# A nanobody at the C-terminal domain of a primase-related protein

A phenylalanine sits in a loop of the target, its aromatic ring surrounded by hydrophobic side chains and flanked by acidic ones. The target is a DNA primase/nucleoside triphosphatase C-terminal domain-containing protein from Micrococcaceae, and the binder is a 116-residue nanobody.

Target sequence: MTMSDYSRFISDCIAADAGEDHGLTDDELYGVYISWCALRRQIPEPCKAFWAAMAKLGFDERRRINRRYVRPGLRMTGPAAVDYILASRASLA

Starting nanobody: QVQLVESGGGLVRTGGSLRLSCAASGSSSTIARAKWYRQAPGLQREWIATIYGDGFARYASSVEGRFTGSRENEETVYLYLNNLEPEDTAVYYCEVSLLGRSETYWGQGTQVTVSS

In silico complex, binder last:
């Protein structure tokens, strides 16, 4: 997977939120990436490769908010976000 | 050794525009993420924008719609300040994260003054 592919992931799945009082956890960001790959019928990269790519794009900033570490001011969006949320809810059921 | 230089500040009238520049130089000076802050006299430093590696950007609500961040190349980012108001008067700083480095780097700041 190229850096261009990771940039497309960001473009498809990540949006700016209005505030810095929340954001995406590691599990949420990697989880929506897994959903994005599934919808594209692609095998996701291993966790290490994914995080190296995120750091290269500057998405490695983490902040502690409400006792959790998050990438501040980011939210998930698009069809992959829907798939992630439904898969997460089904897992809890 | 890495050096980070902000530039592009100046005096403008209300409604005017400026382009701020944040440039890294030295070995291994590719910018992964750039953050812009400003500090008016007597106030705390305020985050205003984050520009990510592929041009994705976030803005504080106080500047959204008026300020636009962009990446010129791997070592330089811009912040376009449009429709400036006297309340935007401050020293503007950039803080960058560089590829392969754990530290962030700050410039010395560039003054923006908006007159009525």

Every structure and binding outcome here comes from computation rather than measurement. Numbering runs sequentially along each chain and follows no antibody scheme.

## CDR2 and the hydrophobic patch

Trial 1 makes two substitutions in the binder, Phe56Leu and Leu99Ile. Phe56, in CDR2, lies against target Ile10, Ile14, Ala15, Ala16, Phe59 and Leu74, while Leu99, in CDR3, touches target Lys56. The variant is predicted to be a stronger binder than the start, and both changes are kept. Leu56 touches only target Ala16 and Phe59, Ile99 still meets target Lys56, and binder Tyr52 gains target Leu74. The smaller leucine may let CDR2 settle differently, but neither substitution can be credited alone.

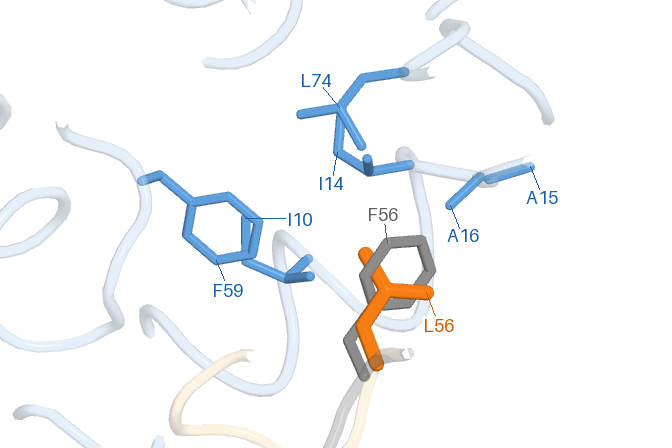
Phe56Leu, with the old side chain gray, the new one orange, and target Ile10, Ile14, Ala15, Ala16, Phe59 and Leu74 blue. These views use one predicted model apiece and draw its polar contacts as dashes; the text counts only contacts that most of the models share.

Trial 2, Asp54Asn, removes a charge that rests against target Ile10 and Phe59. Relative to the best design so far, it is predicted to bind better and is carried forward. Asn54 keeps those neighbors and adds target Ser7, while binder Arg33 gains a hydrogen bond to the target's Gly58 backbone and a salt bridge to its Glu61. A neutral amide may be easier to accommodate here, at least in this sequence.

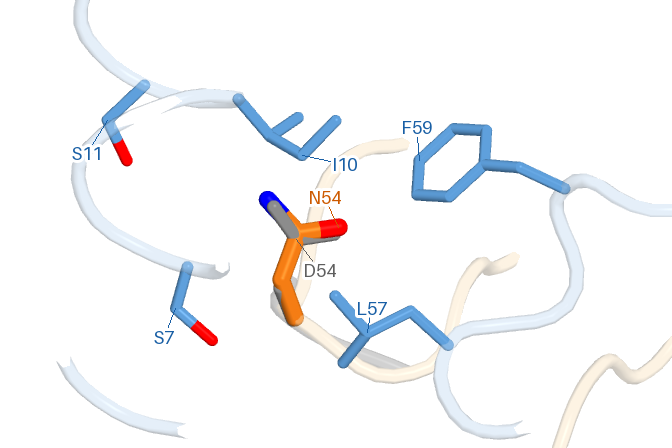
Asp54Asn beside target Ser7, Ile10, Ser11, Leu57 and Phe59.

Trial 3, Tyr59Leu, changes a binder residue that only grazes target Ala18. After the substitution, predicted affinity is higher, so Leu59 stays. It merely brushes target Asp17 and Ala18, and its own contacts do not explain the gain. Binder Lys35 is no longer near target Arg63, which may ease repulsion between their positive charges.

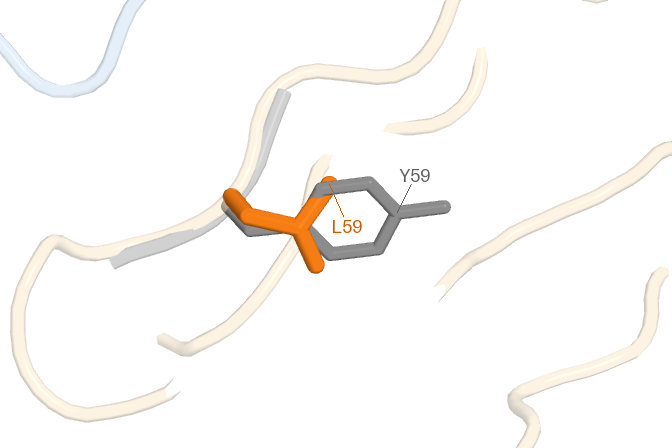
Tyr59Leu, with no target residue close enough to be drawn.

## The CDR3 contact and the CDR2 face

Trial 4, Ile99Val, shortens the side chain touching target Lys56. With valine, the binder is expected to hold the target about as before, and Ile99 is retained. Val99 reaches the same lysine, suggesting that isoleucine's extra carbon adds little.

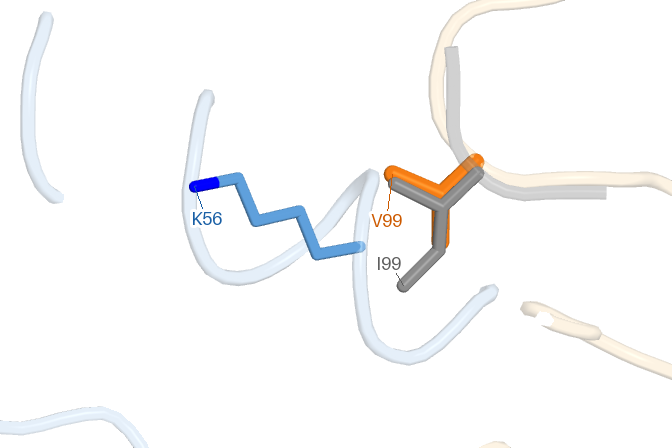
Ile99Val beside target Lys56.

Trial 5, Leu56Asp, puts a carboxylate where leucine meets target Ala16 and Phe59. Predicted binding is sharply down against the best design so far, and Leu56 stays. No reliable bound arrangement emerges. The likely cost is stripping water from a charged group in a hydrophobic patch that cannot compensate.

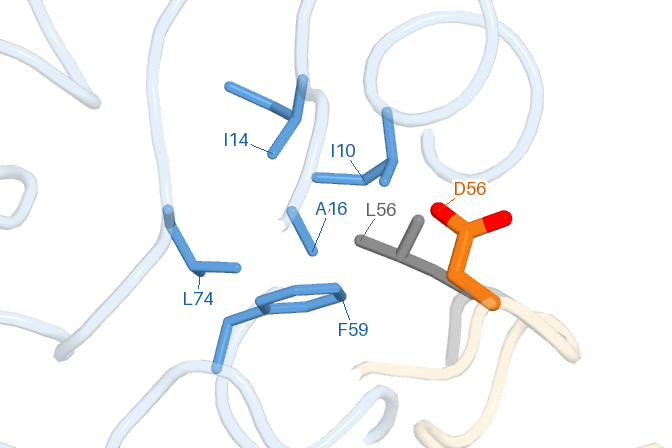
Leu56Asp overlaid on the earlier design's pose, near target Ile10, Ile14, Ala16, Phe59 and Leu74.

Trial 6, Leu59Arg, replaces the leucine that skims target Asp17 and Ala18. The substitution underperforms the best design so far in the prediction and is dropped. Arg59 hardly reaches target Ala18. Binder Trp47 gains contact with target Glu20, but binder Arg58 loses its hydrogen bonds to the target backbone at Asp17 and Gly19. The new arginine may therefore act by unsettling its neighbor.

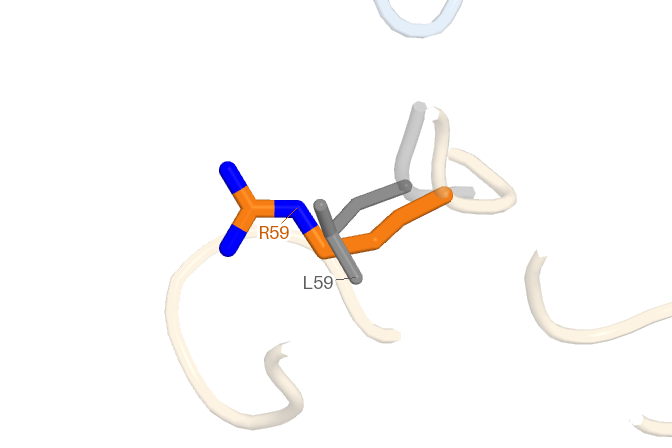
Leu59Arg, with no target residue within drawing distance.

Trial 7 combines Asn54Asp and Ile99Val. Asn54 touches target Ser7, Ile10 and Phe59, and Ile99 touches target Lys56. The variant is about level with the best design so far in predicted binding, and neither change is adopted. Both residues keep those contacts. Since aspartate is tolerated here, asparagine's advantage in trial 2 seems to depend on the surrounding sequence.

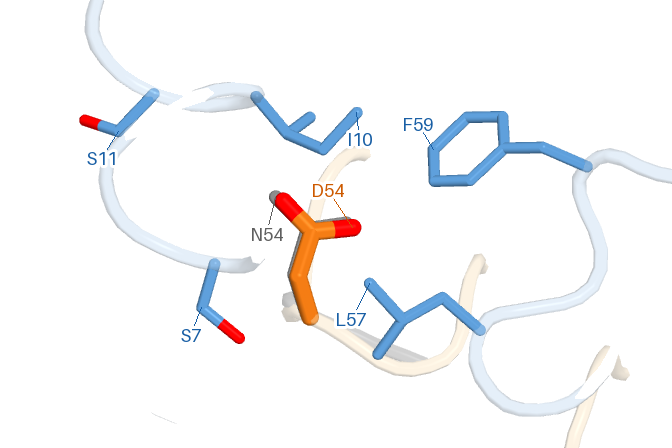
Asn54Asp beside target Ser7, Ile10, Ser11, Leu57 and Phe59.

Trial 8 restores two starting aromatics through Leu56Phe and Leu59Tyr. Leu56 rests on target Ala16 and Phe59, while Leu59 grazes target Asp17 and Ala18. Relative to the best design so far, the pair is predicted to bind far worse, so both leucines remain. Phe56 adds target Ala15 and Leu74, but binder Tyr52 loses that leucine and binder Asn54 loses target Ser7 and Ile10. The ring may win contacts at its neighbors' expense, although Tyr59 could share the blame.

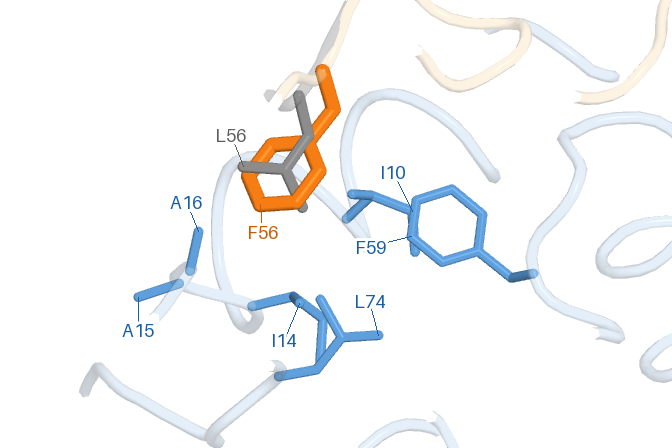
Leu56Phe among target Ile10, Ile14, Ala15, Ala16, Phe59 and Leu74.

## The target's backbone and acidic loops

Trial 9 makes Tyr52Leu and Arg58Tyr. Tyr52 covers target Gly58, Phe59 and Leu74. Arg58 lies along target Ala16 and Gly73, pairs with target Glu20, and hydrogen-bonds to the target backbone at Asp17, Gly19 and Pro72. After these substitutions, predicted affinity is far lower, and they are discarded. The complex cannot be modelled with confidence. Tyrosine probably cannot replace arginine's charge and hydrogen-bond donors, though losing the ring at 52 may matter too.

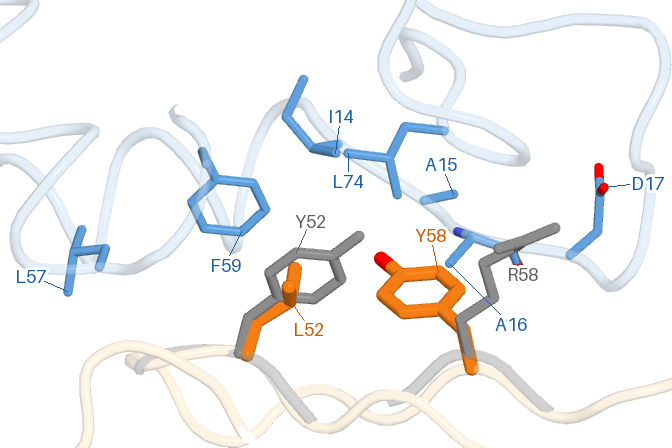
Arg58Tyr and Tyr52Leu overlaid on the earlier design's pose, near target Ala16, Asp17, Phe59 and Leu74.

Trial 10, Gly53Glu, adds a side chain where the binder's backbone hydrogen-bonds to that of target Leu57. With glutamate, the binder is expected to bind much less avidly, and Gly53 stays. The variant has no dependable placement on the target. Either charge or bulk could be responsible.

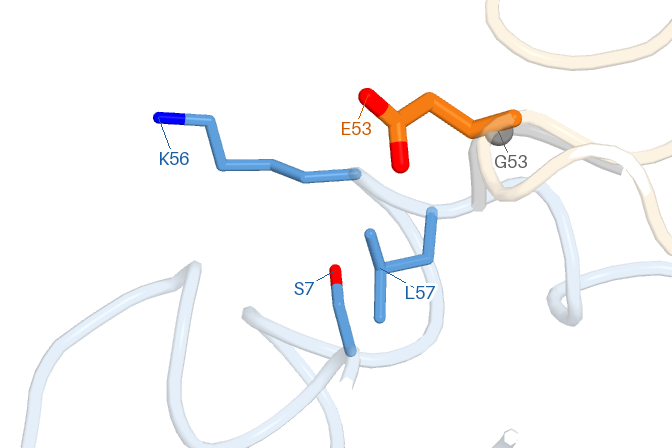
Gly53Glu near target Ser7, Lys56 and Leu57.

Trial 11, Gly53Ile, puts a branched hydrocarbon at the same backbone contact with target Leu57. Computed binding is steeply down against the best design so far, and the substitution is dropped. The bound position is again uncertain. Isoleucine is neutral, so charge alone cannot explain both results.

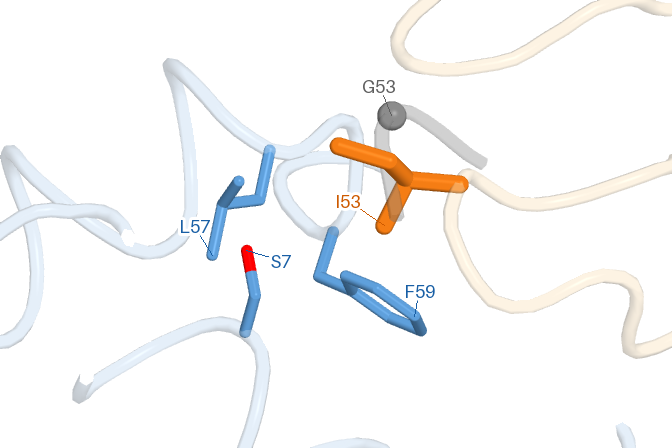
Gly53Ile near target Ser7, Leu57 and Phe59.

Trial 12, Lys35Val, replaces the CDR1 lysine that forms a salt bridge with target Glu61. It is predicted to underperform the best design so far by a wide margin, and Lys35 remains. No trustworthy complex results. Short, uncharged valine cannot pair with glutamate, which suggests that this bridge matters.

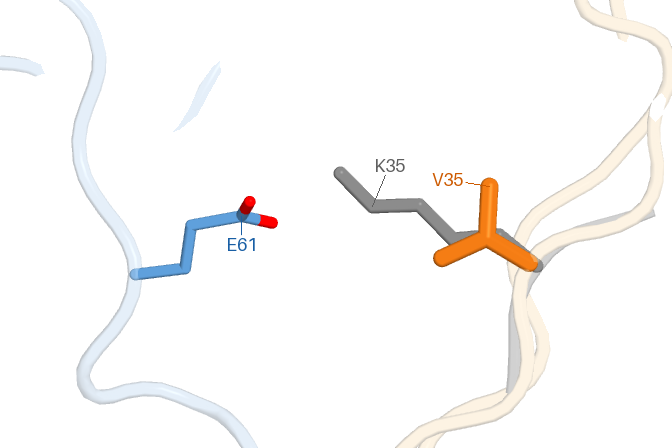
Lys35Val overlaid on the earlier design's pose, beside target Glu61.

Trial 13, Gly53Tyr, brings an aromatic ring to the position hydrogen-bonded to target Leu57. The variant is predicted to be a much weaker binder than the best design so far and is set aside. It too lacks a convincing bound structure. Acidic, aliphatic and aromatic replacements fare alike, so this close approach probably needs glycine's small size or backbone freedom.

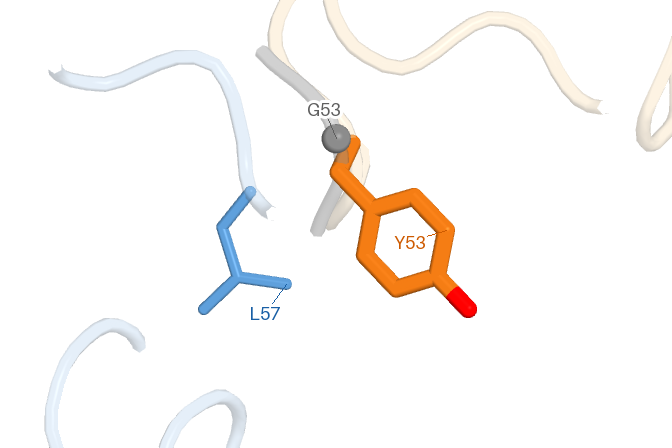
Gly53Tyr beside target Leu57.

Trial 14 pairs Arg33Tyr with Ile99Gly. Arg33, in CDR1, forms salt bridges with target Asp60 and Glu61 and hydrogen-bonds to the target's Gly58 backbone, while Ile99 touches target Lys56. Relative to the best design so far, the pair is modelled to bind far worse and is not kept. Tyr33 lies against target Leu57 and Gly58, Gly99 makes no lasting contact, and binder Arg58 loses its hydrogen bonds to target Asp17 and Gly19. Lost charge pairing is a plausible cause, but it cannot be separated from the change in CDR3.

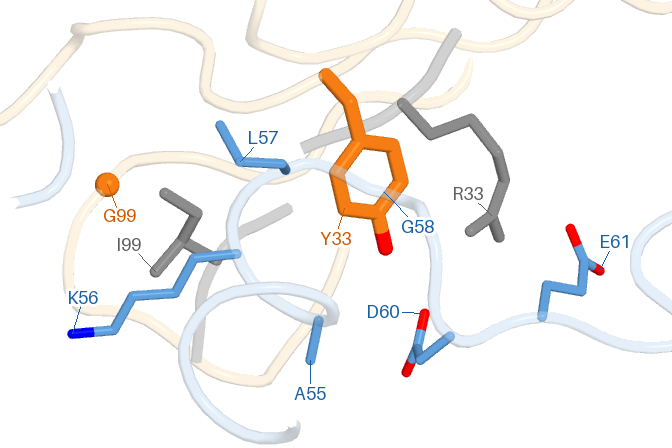
Arg33Tyr and Ile99Gly near target Lys56, Leu57, Gly58, Asp60 and Glu61.

## Around target Ile10 and Phe59

Trial 15 combines Asn54Asp and Leu56Phe. Both old residues touch target Phe59, with Asn54 also reaching target Ser7 and Ile10, and Leu56 target Ala16. After the substitutions, computed affinity is much lower, and neither is retained. The model is too uncertain to assign contacts. Aspartate is tolerated in trial 7, so phenylalanine is the likelier cause, though it is not tested alone.

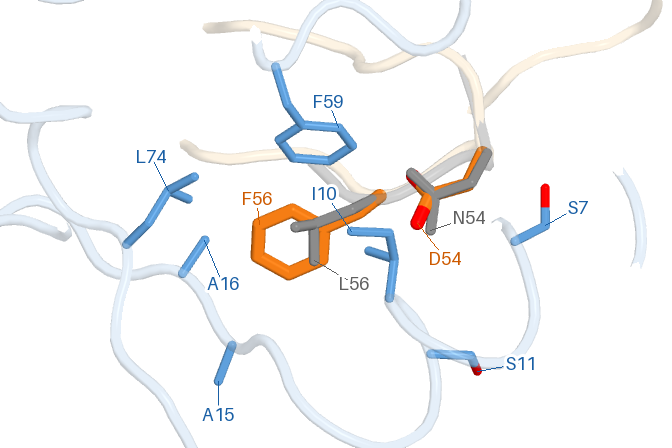
Asn54Asp and Leu56Phe overlaid on the earlier design's pose, near target Ser7, Ile10, Ala16, Phe59 and Leu74.

Trial 16, Leu56Ile, exchanges the leucine on target Ala16 and Phe59 for its isomer. With isoleucine, the binder is expected to bind far less avidly, so Leu56 stays. Ile56 only grazes target Ile10, Ile14 and Ala16 and misses target Phe59, while binder Asn54 loses target Ser7 and Ile10. Branching nearer the backbone probably spoils the fit despite similar size and hydrophobicity.

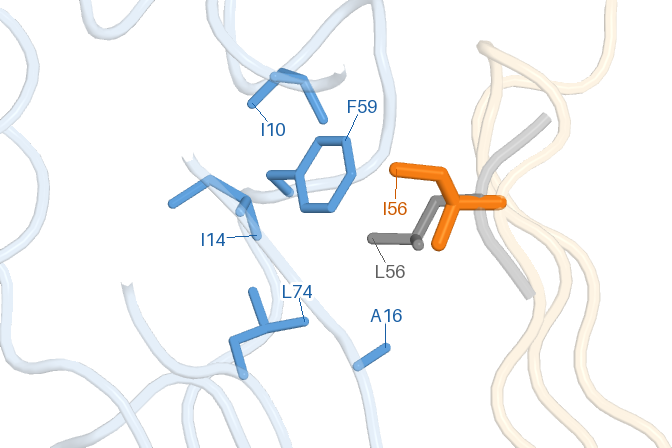
Leu56Ile among target Ile10, Ile14, Ala16, Phe59 and Leu74.

## The whole interface

The best design overall comes from trial 3. It carries Asp54Asn, Phe56Leu, Tyr59Leu and Leu99Ile, has a confidently modelled interface, and is predicted to bind far better than the start.

Final nanobody: QVQLVESGGGLVRTGGSLRLSCAASGSSSTIARAKWYRQAPGLQREWIATIYGNGLARLASSVEGRFTGSRENEETVYLYLNNLEPEDTAVYYCEVSLIGRSETYWGQGTQVTVSS

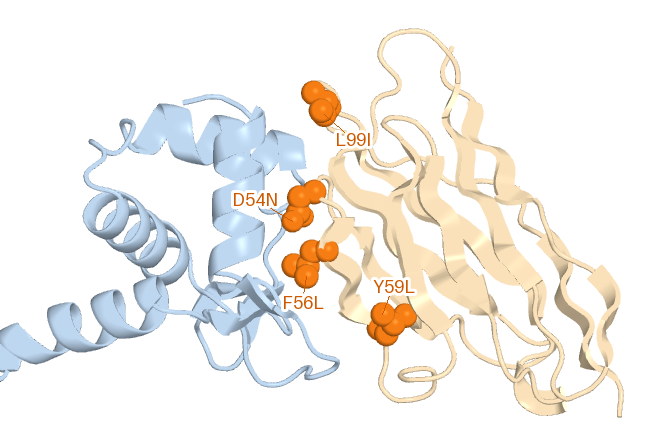
The final complex, with the target pale blue, the binder pale orange, and side chains that differ from the start as orange spheres.

The predictions favor a precisely shaped hydrophobic contact flanked by positive charges. At binder position 56, leucine suits the patch around target Phe59, while glycine at 53 appears to let the backbones meet. Binder Arg33 and Lys35 complement the target's Asp60 and Glu61 loop, binder Arg58 engages target Glu20 and nearby backbone, and binder Tyr52 covers target Phe59 and Leu74. Among these four, only Lys35 is tested alone.

Elsewhere on the binder, the predictions prefer leucine to tyrosine or arginine at 59, accept isoleucine or valine at 99, and favor asparagine over aspartate at 54 in only one of the settings compared. They argue against bulk at 53, against aspartate, isoleucine and probably phenylalanine at 56, and against removing the basic side chains that face the target's acidic loops.